# Nanobody variants against a bacterial DUF86 domain-containing protein

Target, a bacterial DUF86 domain-containing protein: MPIEPDDVVLNKAAIIERSLRRVREEYAADPELRNFTHIDAMTLNIERACQAAIDLALHVVSVRHLGMPQSSGDAFKLLNRAGLLSVKISAAMSSMTGFRNIAVHEYQDLSLEVLHSIAEAGWLDLVAFCREMGVEIRI

Starting nanobody, numbered sequentially rather than by an antibody scheme: QLQLVESGGGLVQAGGSLRLSCTASGSSHGMGWFRQGPGKEREFVAVIRVKSGDPYYVDSVKGRFTISRDNAKNTLYLQMNSLKSEDTAVYYCAAWLGFFTGDRYWGKGTRVTVSS

Structure prediction before any mutation:
């Protein structure tokens, strides 16, 4: 089930790990989400973790010749179809790409409820994704 | 819609223990506990990712509280040990259908009172 990660996978997982640690630090400093400096730093690091996960998935799709993804979310579906990613994590990561698109393109439309949910729980999906890709990260 | 029913609250002396339960009417991606103390905003306590069992706790309860679930009974637990007066709150069960959408379902709450 786990694959042996190459250097690109390891590098992207390290970015996810570092970014998620920063999300926890920023959330701990402002758990009520009242300070725009902490919110902005937290949101930036969520986006960095999400982008690194997308890049990791695209890399594996490419090197394994799993097809041509039509979107970032499609990469996770291709990994699931190939048996490299569970259906639950594939769905969670596809949902994550929706958030990442809002964070990148429509920042003022971000919901505080979603930011709370990600800081409290959503990072667990990114940890599980890394584990299924063969890398244990520690947050 | 997803229904959540908590139980197990009550009055307990400081240093004591309680176990809260939450039975869900259907499956979810994650389940967790929040609490609201007198005159305070609702705050996060703990979460478990249903599939993997991976837990996370707010720092103030680490080492004292344990979140777990029974897959066969679709029931979430919160074992609370070494209780302190600041743990006095209404405890709410929550369920997420997805962590990145923010959609959460809430139970009605169960009251925990810790006397000194």
């Amino acid at each position: 089930m786990p694959i042996e990660p190459d250097d690109v996978v390891l590098n992207k997982a390290a970015i996810i790990e570092r970014s998620l640690r920063r999300v926890r630090e920023e959330y701990a400093a402002d758990p009520e989400l009242r300070n725009f400096t902490h919110i902005d730093a937290m949101t930036l690091n969520i986006e960095r973790a999400c982008q690194a996960a997308i890049d990791l998935a695209l890399h594996v799709v490419s090197v394994r010749h799993l097809g041509m993804p039509q979107s970032s979310g499609d990469a996770f579906k291709l990994l699931n179809r190939a048996g490299l990613l569970s259906v639950k994590i594939s769905a969670a990561m596809s949902s994550m790409t929706g958030f990442r698109n809002i964070a990148v393109h429509e920042y003022q439309d971000l919901s505080l409820e979603v930011l709370h949910s990600i800081a409290e729980a959503g990072w667990l999906d990114l940890v599980a994704f890394c584990r299924e890709m063969g890398v244990e990260i520690r947050i | 819609q997803l229904q959540l029913v908590e139980s197990g609250g009550g009055l307990v002396q400081a240093g004591g223990s309680l176990r809260l339960s939450c039975t869900a009417s259907g499956s979810s991606h994650g389940m967790g506990w929040f609490r609201q103390g007198p005159g305070k905003e609702r705050e996060f306590v703990a979460v478990i990712r249903v599939k993997s069992g991976d837990p996370y706790y707010v720092d103030s309860v680490k080492g004292r509280f344990t979140i777990s679930r029974d897959n066969a009974k679709n029931t979430l637990y919160l074992q609370m040990n070494s209780l302190k007066s600041e743990d006095t709150a209404v405890y709410y069960c929550a369920a997420w259908l997805g962590f990145f959408t923010g959609d959460r379902y809430w139970g009605k709450g169960t009251r925990v009172t810790v006397s000194s």

All structures were computer models of the binder with its target, and all binding outcomes were predicted from them rather than measured.

1. V to W at position 47, at the start of the binder's CDR2, replaced a valine that rested against target A121. The predicted call: far worse than the starting design, which remained the baseline. The variant could not be placed reliably on the target. An indole probably needed more room than this site offered.

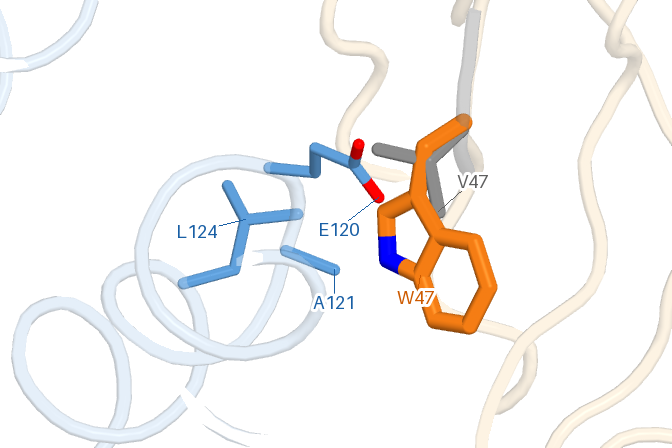
V to W at position 47, overlaid on the baseline pose, with the old side chain gray, the new one orange and target E120, A121 and L124 blue. Throughout, dashed lines are the polar contacts of just the one model drawn; the description keeps to bonds found in a majority of the models.

2. H to L at position 29, in CDR1, replaced a histidine that lay against target D125 and hydrogen-bonded to it. With leucine in place, the binder was predicted to bind far worse. Modeling gave no dependable pose. Leucine cannot hydrogen-bond through its side chain, so it may have left the target carboxylate facing an unhelpful nonpolar group.

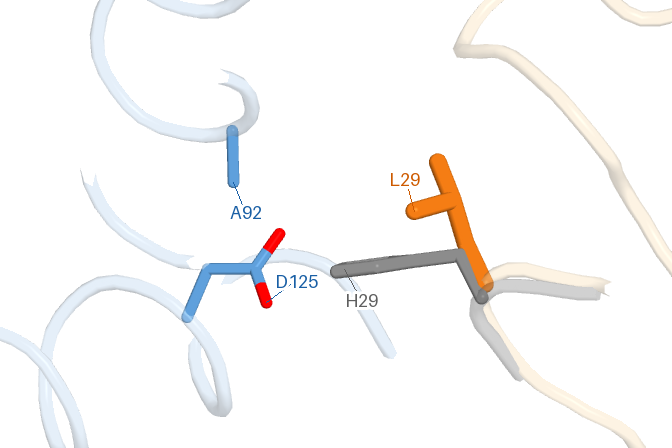
H to L at position 29, overlaid on the baseline pose, near target A92 and D125.

3. G to P at position 102, in CDR3, replaced a glycine that only grazed target E113, V114 and S117. In the models, this variant appeared to fall far short of the baseline. Its position on the target was uncertain. Proline adds bulk and restricts the backbone, and either could have disturbed the loop.

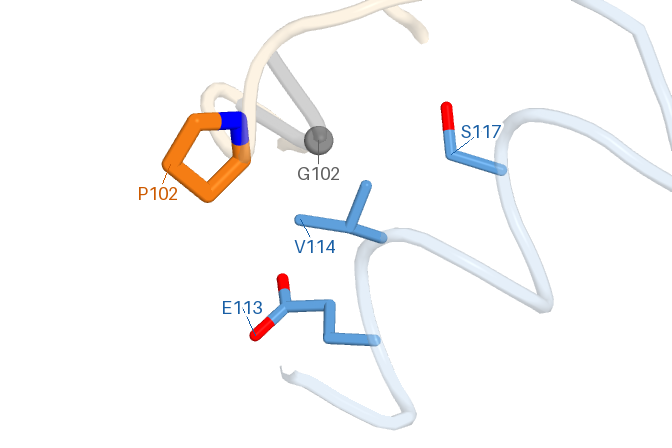
G to P at position 102, near target E113, V114 and S117.

4. F to W at position 100 enlarged a CDR3 ring nestled among the target's helical residues M96, F99, I118, G122 and L126. The computed call was better, and this variant became the baseline. Tryptophan kept those contacts, reached target C50 and S95, and hydrogen-bonded to target D125. The indole likely filled this mostly hydrophobic pocket more completely while offering its NH to the carboxylate.

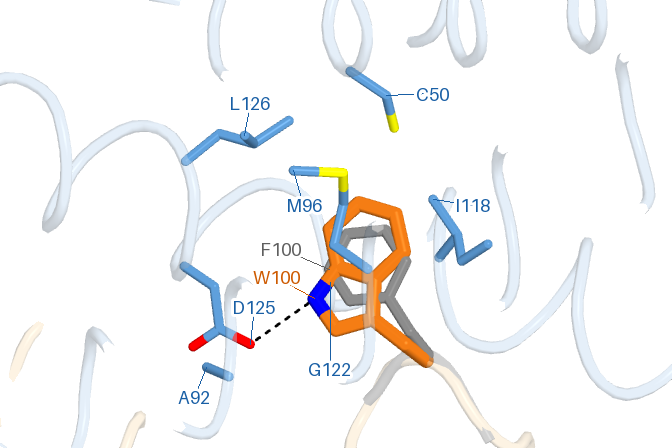
F to W at position 100, among target C50, A92, M96, I118, G122, D125 and L126.

5. R to I at position 49, in CDR2, replaced an arginine that touched target L124 and formed a salt bridge with target D125. By prediction, the variant plausibly bound about as well as the baseline, and R49 was retained. Isoleucine preserved the L124 contact without the salt bridge, suggesting that this charge pair contributed little on balance.

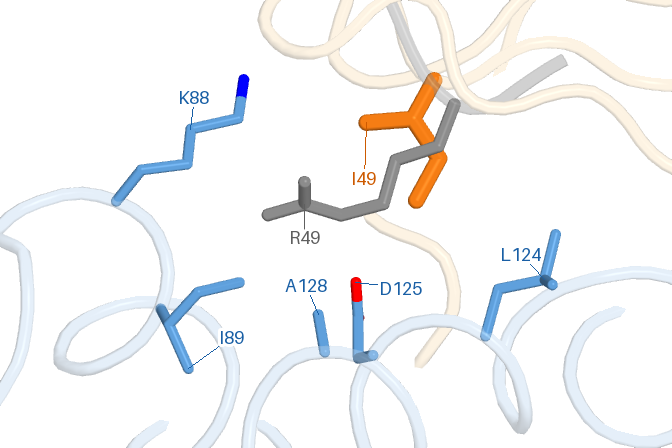
R to I at position 49, near target K88, I89, L124, D125 and A128.

6. G to Y at position 102 put a large ring where the CDR3 glycine had brushed target E113, V114 and S117. With tyrosine in place, the modeled binder appeared to underperform the baseline by a wide margin. Y102 lay against target E113 and hydrogen-bonded to it. Target R24 gained a hydrogen bond with binder Y56 and was no longer near the like-charged binder K62. These seemingly favorable changes did not explain the loss. Together with the proline result, it suggested a need for glycine's small size or backbone freedom.

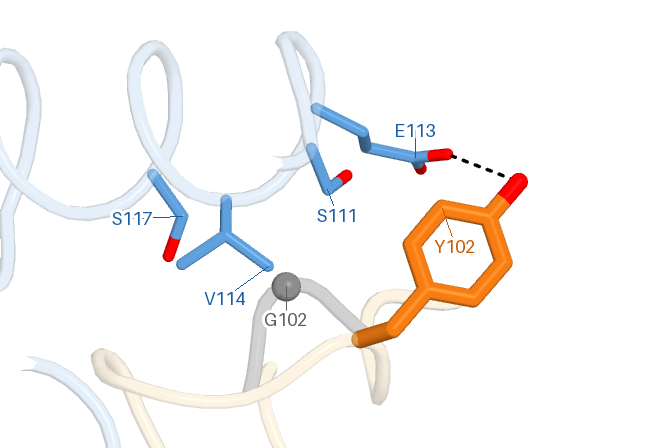
G to Y at position 102, near target S111, E113, V114 and S117.

7. F to V at position 99 shrank a CDR3 residue that lay across target A121, G122 and D125 and made a backbone hydrogen bond to target S117. The predicted call: far worse. Valine kept the backbone bond and the A121 and G122 contacts but no longer reached D125. Elsewhere, binder Y56 hydrogen-bonded to target R24, and binder W96 settled against target S117. Those gains apparently could not replace the ring's broad coverage of the helix.

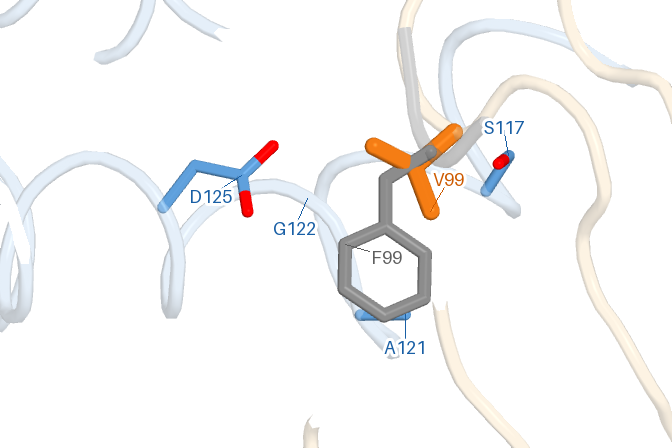
F to V at binder position 99, near target S117, A121, G122 and D125.

8. F to I at position 99 exchanged the same ring, over target A121, G122 and D125, for a branched side chain slightly larger than valine. This binder was also expected to bind far worse than the baseline. No reliable pose emerged. Hydrophobicity alone seemed insufficient, pointing to the size or flat shape of phenylalanine.

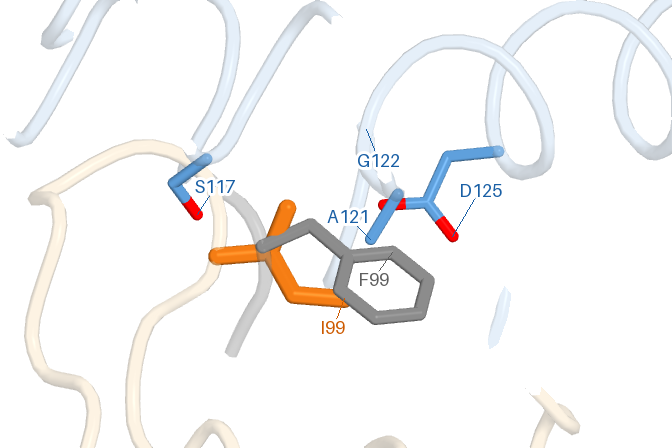
F to I at binder position 99, near target S117, A121, G122 and D125.

9. H to Y at position 29 replaced the CDR1 histidine that hydrogen-bonded to target D125. With tyrosine in place, the binder appeared to roughly match the baseline in predicted binding, and H29 stayed. Tyrosine both hydrogen-bonded to D125 and leaned against it. Binder R49 traded its packing against target L124 for a hydrogen bond to that residue's backbone, binder Y56 bonded to target R24, and binder F99 lost touch with D125. Unlike leucine, a polar ring could probably do the histidine's job.

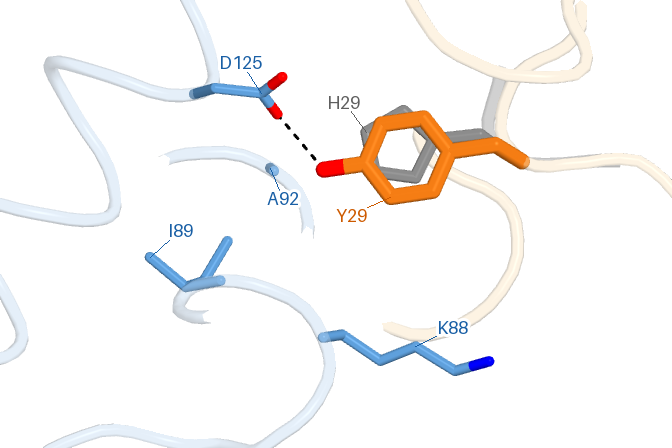
H to Y at position 29, near target K88, I89, A92 and D125.

10. D to E at position 54 lengthened a CDR2 side chain that formed a salt bridge with target R131. The computed call was worse. The bridge survived, while binder V47 gained contact with target L124 and binder Y56 hydrogen-bonded to target R24. The contacts gave no clear reason for the decline, though the longer side chain may have been costlier to hold in place.

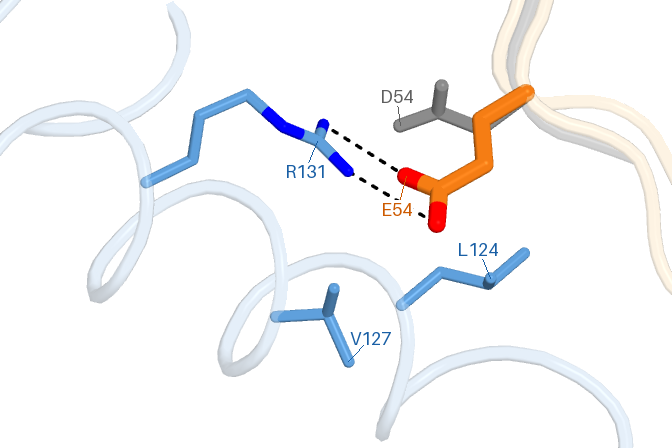
D to E at position 54, near target L124, V127 and R131.

11. V to Q at position 47 placed a longer, polar side chain where valine met target A121. The variant was predicted to bind far worse than the baseline. Glutamine still touched A121, and new hydrogen bonds joined binder R49 to the A121 backbone and binder Y56 to target R24. However, binder H29 lost its bond to target D125, and binder F44 came away from target E120. As with tryptophan, a residue larger than valine likely upset how the surfaces fitted together.

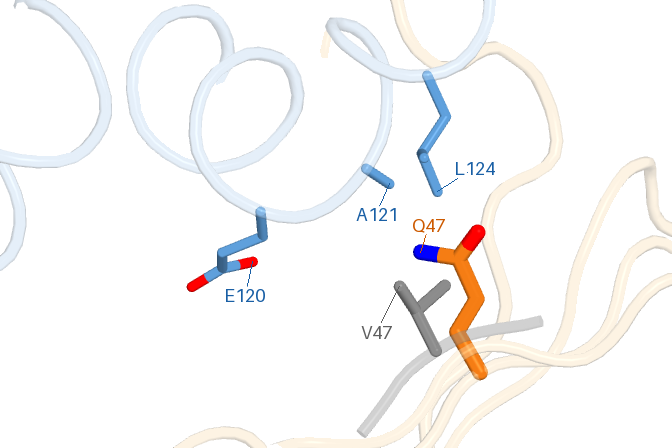
V to Q at position 47, near target E120, A121 and L124.

12. G to D at position 98, in CDR3, replaced a glycine in only faint contact with target S117. With aspartate in place, the modeled binder appeared to outbind the baseline by a wide margin, and the substitution was carried forward alongside W100. D98 hydrogen-bonded to target S95, and binder W100 now also pressed against target D125. The added polar anchor may have seated the loop more firmly at the pocket's edge.

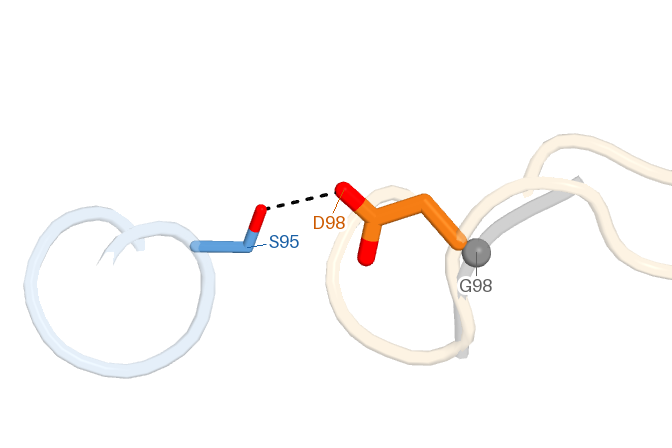
G to D at position 98, near target S95.

13. K to E at position 51 reversed the charge of a CDR2 residue with no consistent target contact. The predicted call was better, and E51 joined D98 and W100 in the baseline. Glutamate lay against target K88. No salt bridge was seen, but an acid plausibly suited that positively charged neighbor better than another lysine did.

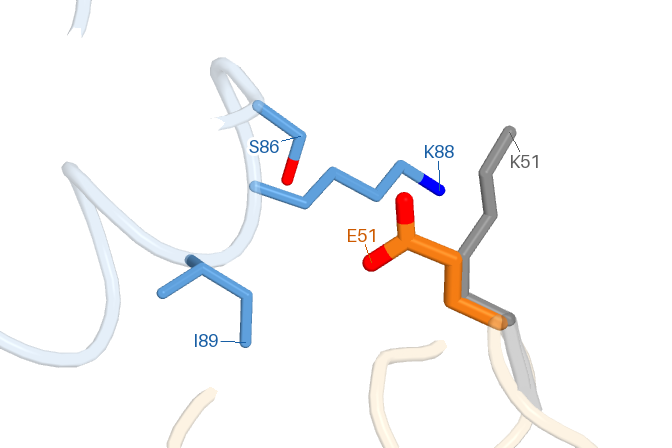
K to E at position 51, near target S86, K88 and I89.

14. W to N at position 100 replaced the indole that contacted target C50, S95, M96, F99, I118, G122, D125 and L126. With asparagine in place, the binder was expected to bind worse, so W100 stayed. N100 hydrogen-bonded to target S95 and the backbone of target A92, but packed against only M96. The new polar bonds probably did not compensate for leaving much of the pocket empty.

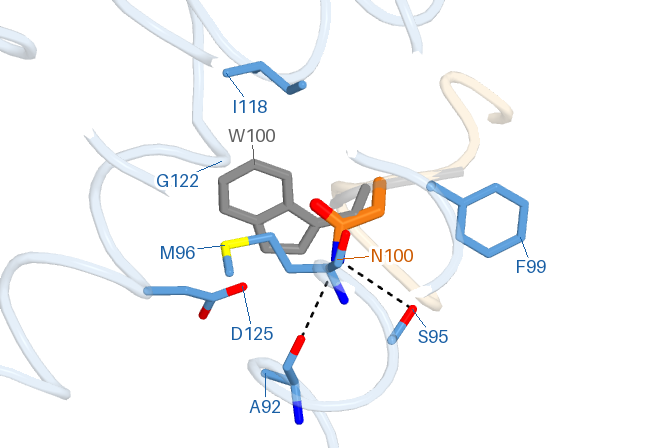
W to N at position 100, among target A92, S95, M96, F99, I118, G122 and D125.

15. F to R at position 99 put a flexible, charged side chain in place of the binder ring covering target A121, G122 and D125. In the models, the variant appeared to trail far behind the baseline. R99 kept the backbone bond to target S117, still touched A121 and G122, and formed a salt bridge with D125. Meanwhile, binder H29 lost its hold on D125, and binder R49 lost contact with target A128. Arginine may have displaced the histidine and, like valine and isoleucine, lacked the aromatic face this site seemed to prefer.

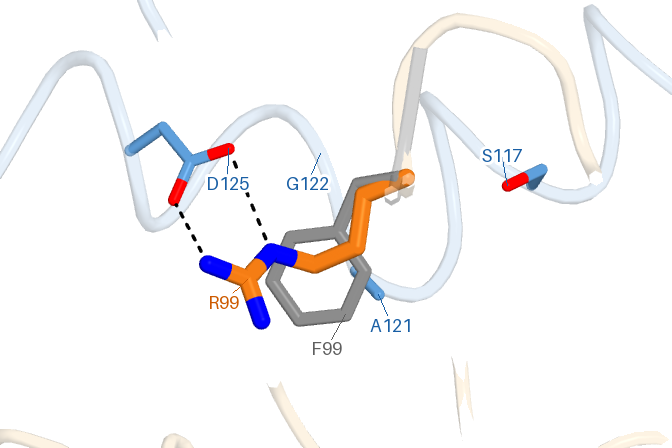
F to R at binder position 99, near target S117, A121, G122 and D125.

The best design came from variant 13 and combined K to E at position 51, G to D at position 98 and F to W at position 100. It was predicted to bind far better than the starting nanobody, and its interface was modeled with confidence.

Final nanobody: QLQLVESGGGLVQAGGSLRLSCTASGSSHGMGWFRQGPGKEREFVAVIRVESGDPYYVDSVKGRFTISRDNAKNTLYLQMNSLKSEDTAVYYCAAWLDFWTGDRYWGKGTRVTVSS

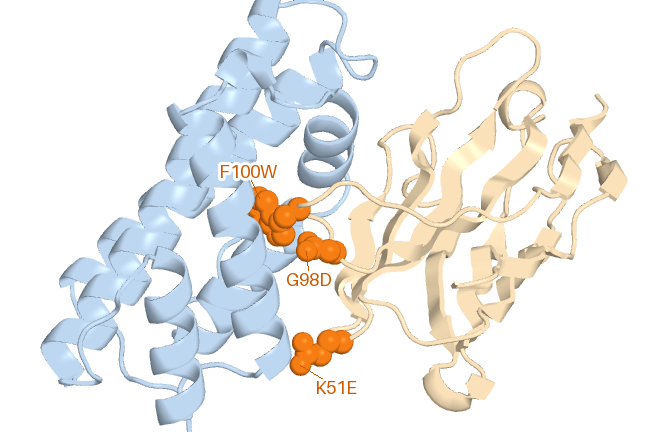
The final complex, with the target pale blue, the binder pale orange and the substituted side chains E51, D98 and W100 as orange spheres.

The predictions favored a binder that fitted CDR3 closely against the target's helices. That meant tryptophan at 100 for the hydrophobic pocket, phenylalanine at 99 over target A121 and G122, aspartate at 98 for target S95, and glycine at 102. Outside that loop, they favored a compact valine at 47, a hydrogen-bonding histidine or tyrosine at 29, glutamate at 51 beside target K88, and aspartate over glutamate at 54 for target R131. Position 49 tolerated either arginine or isoleucine. Binder F34, E41, F44, Y56, W96 and R104 also contacted the target, but their preferences went untested.

The predictions disfavored larger residues at 47, proline or bulk at 102, leucine at 29, and loss of the aromatic ring at 99 or 100. An extra hydrogen bond or salt bridge was a poor guide to predicted binding when it came at the expense of existing packing.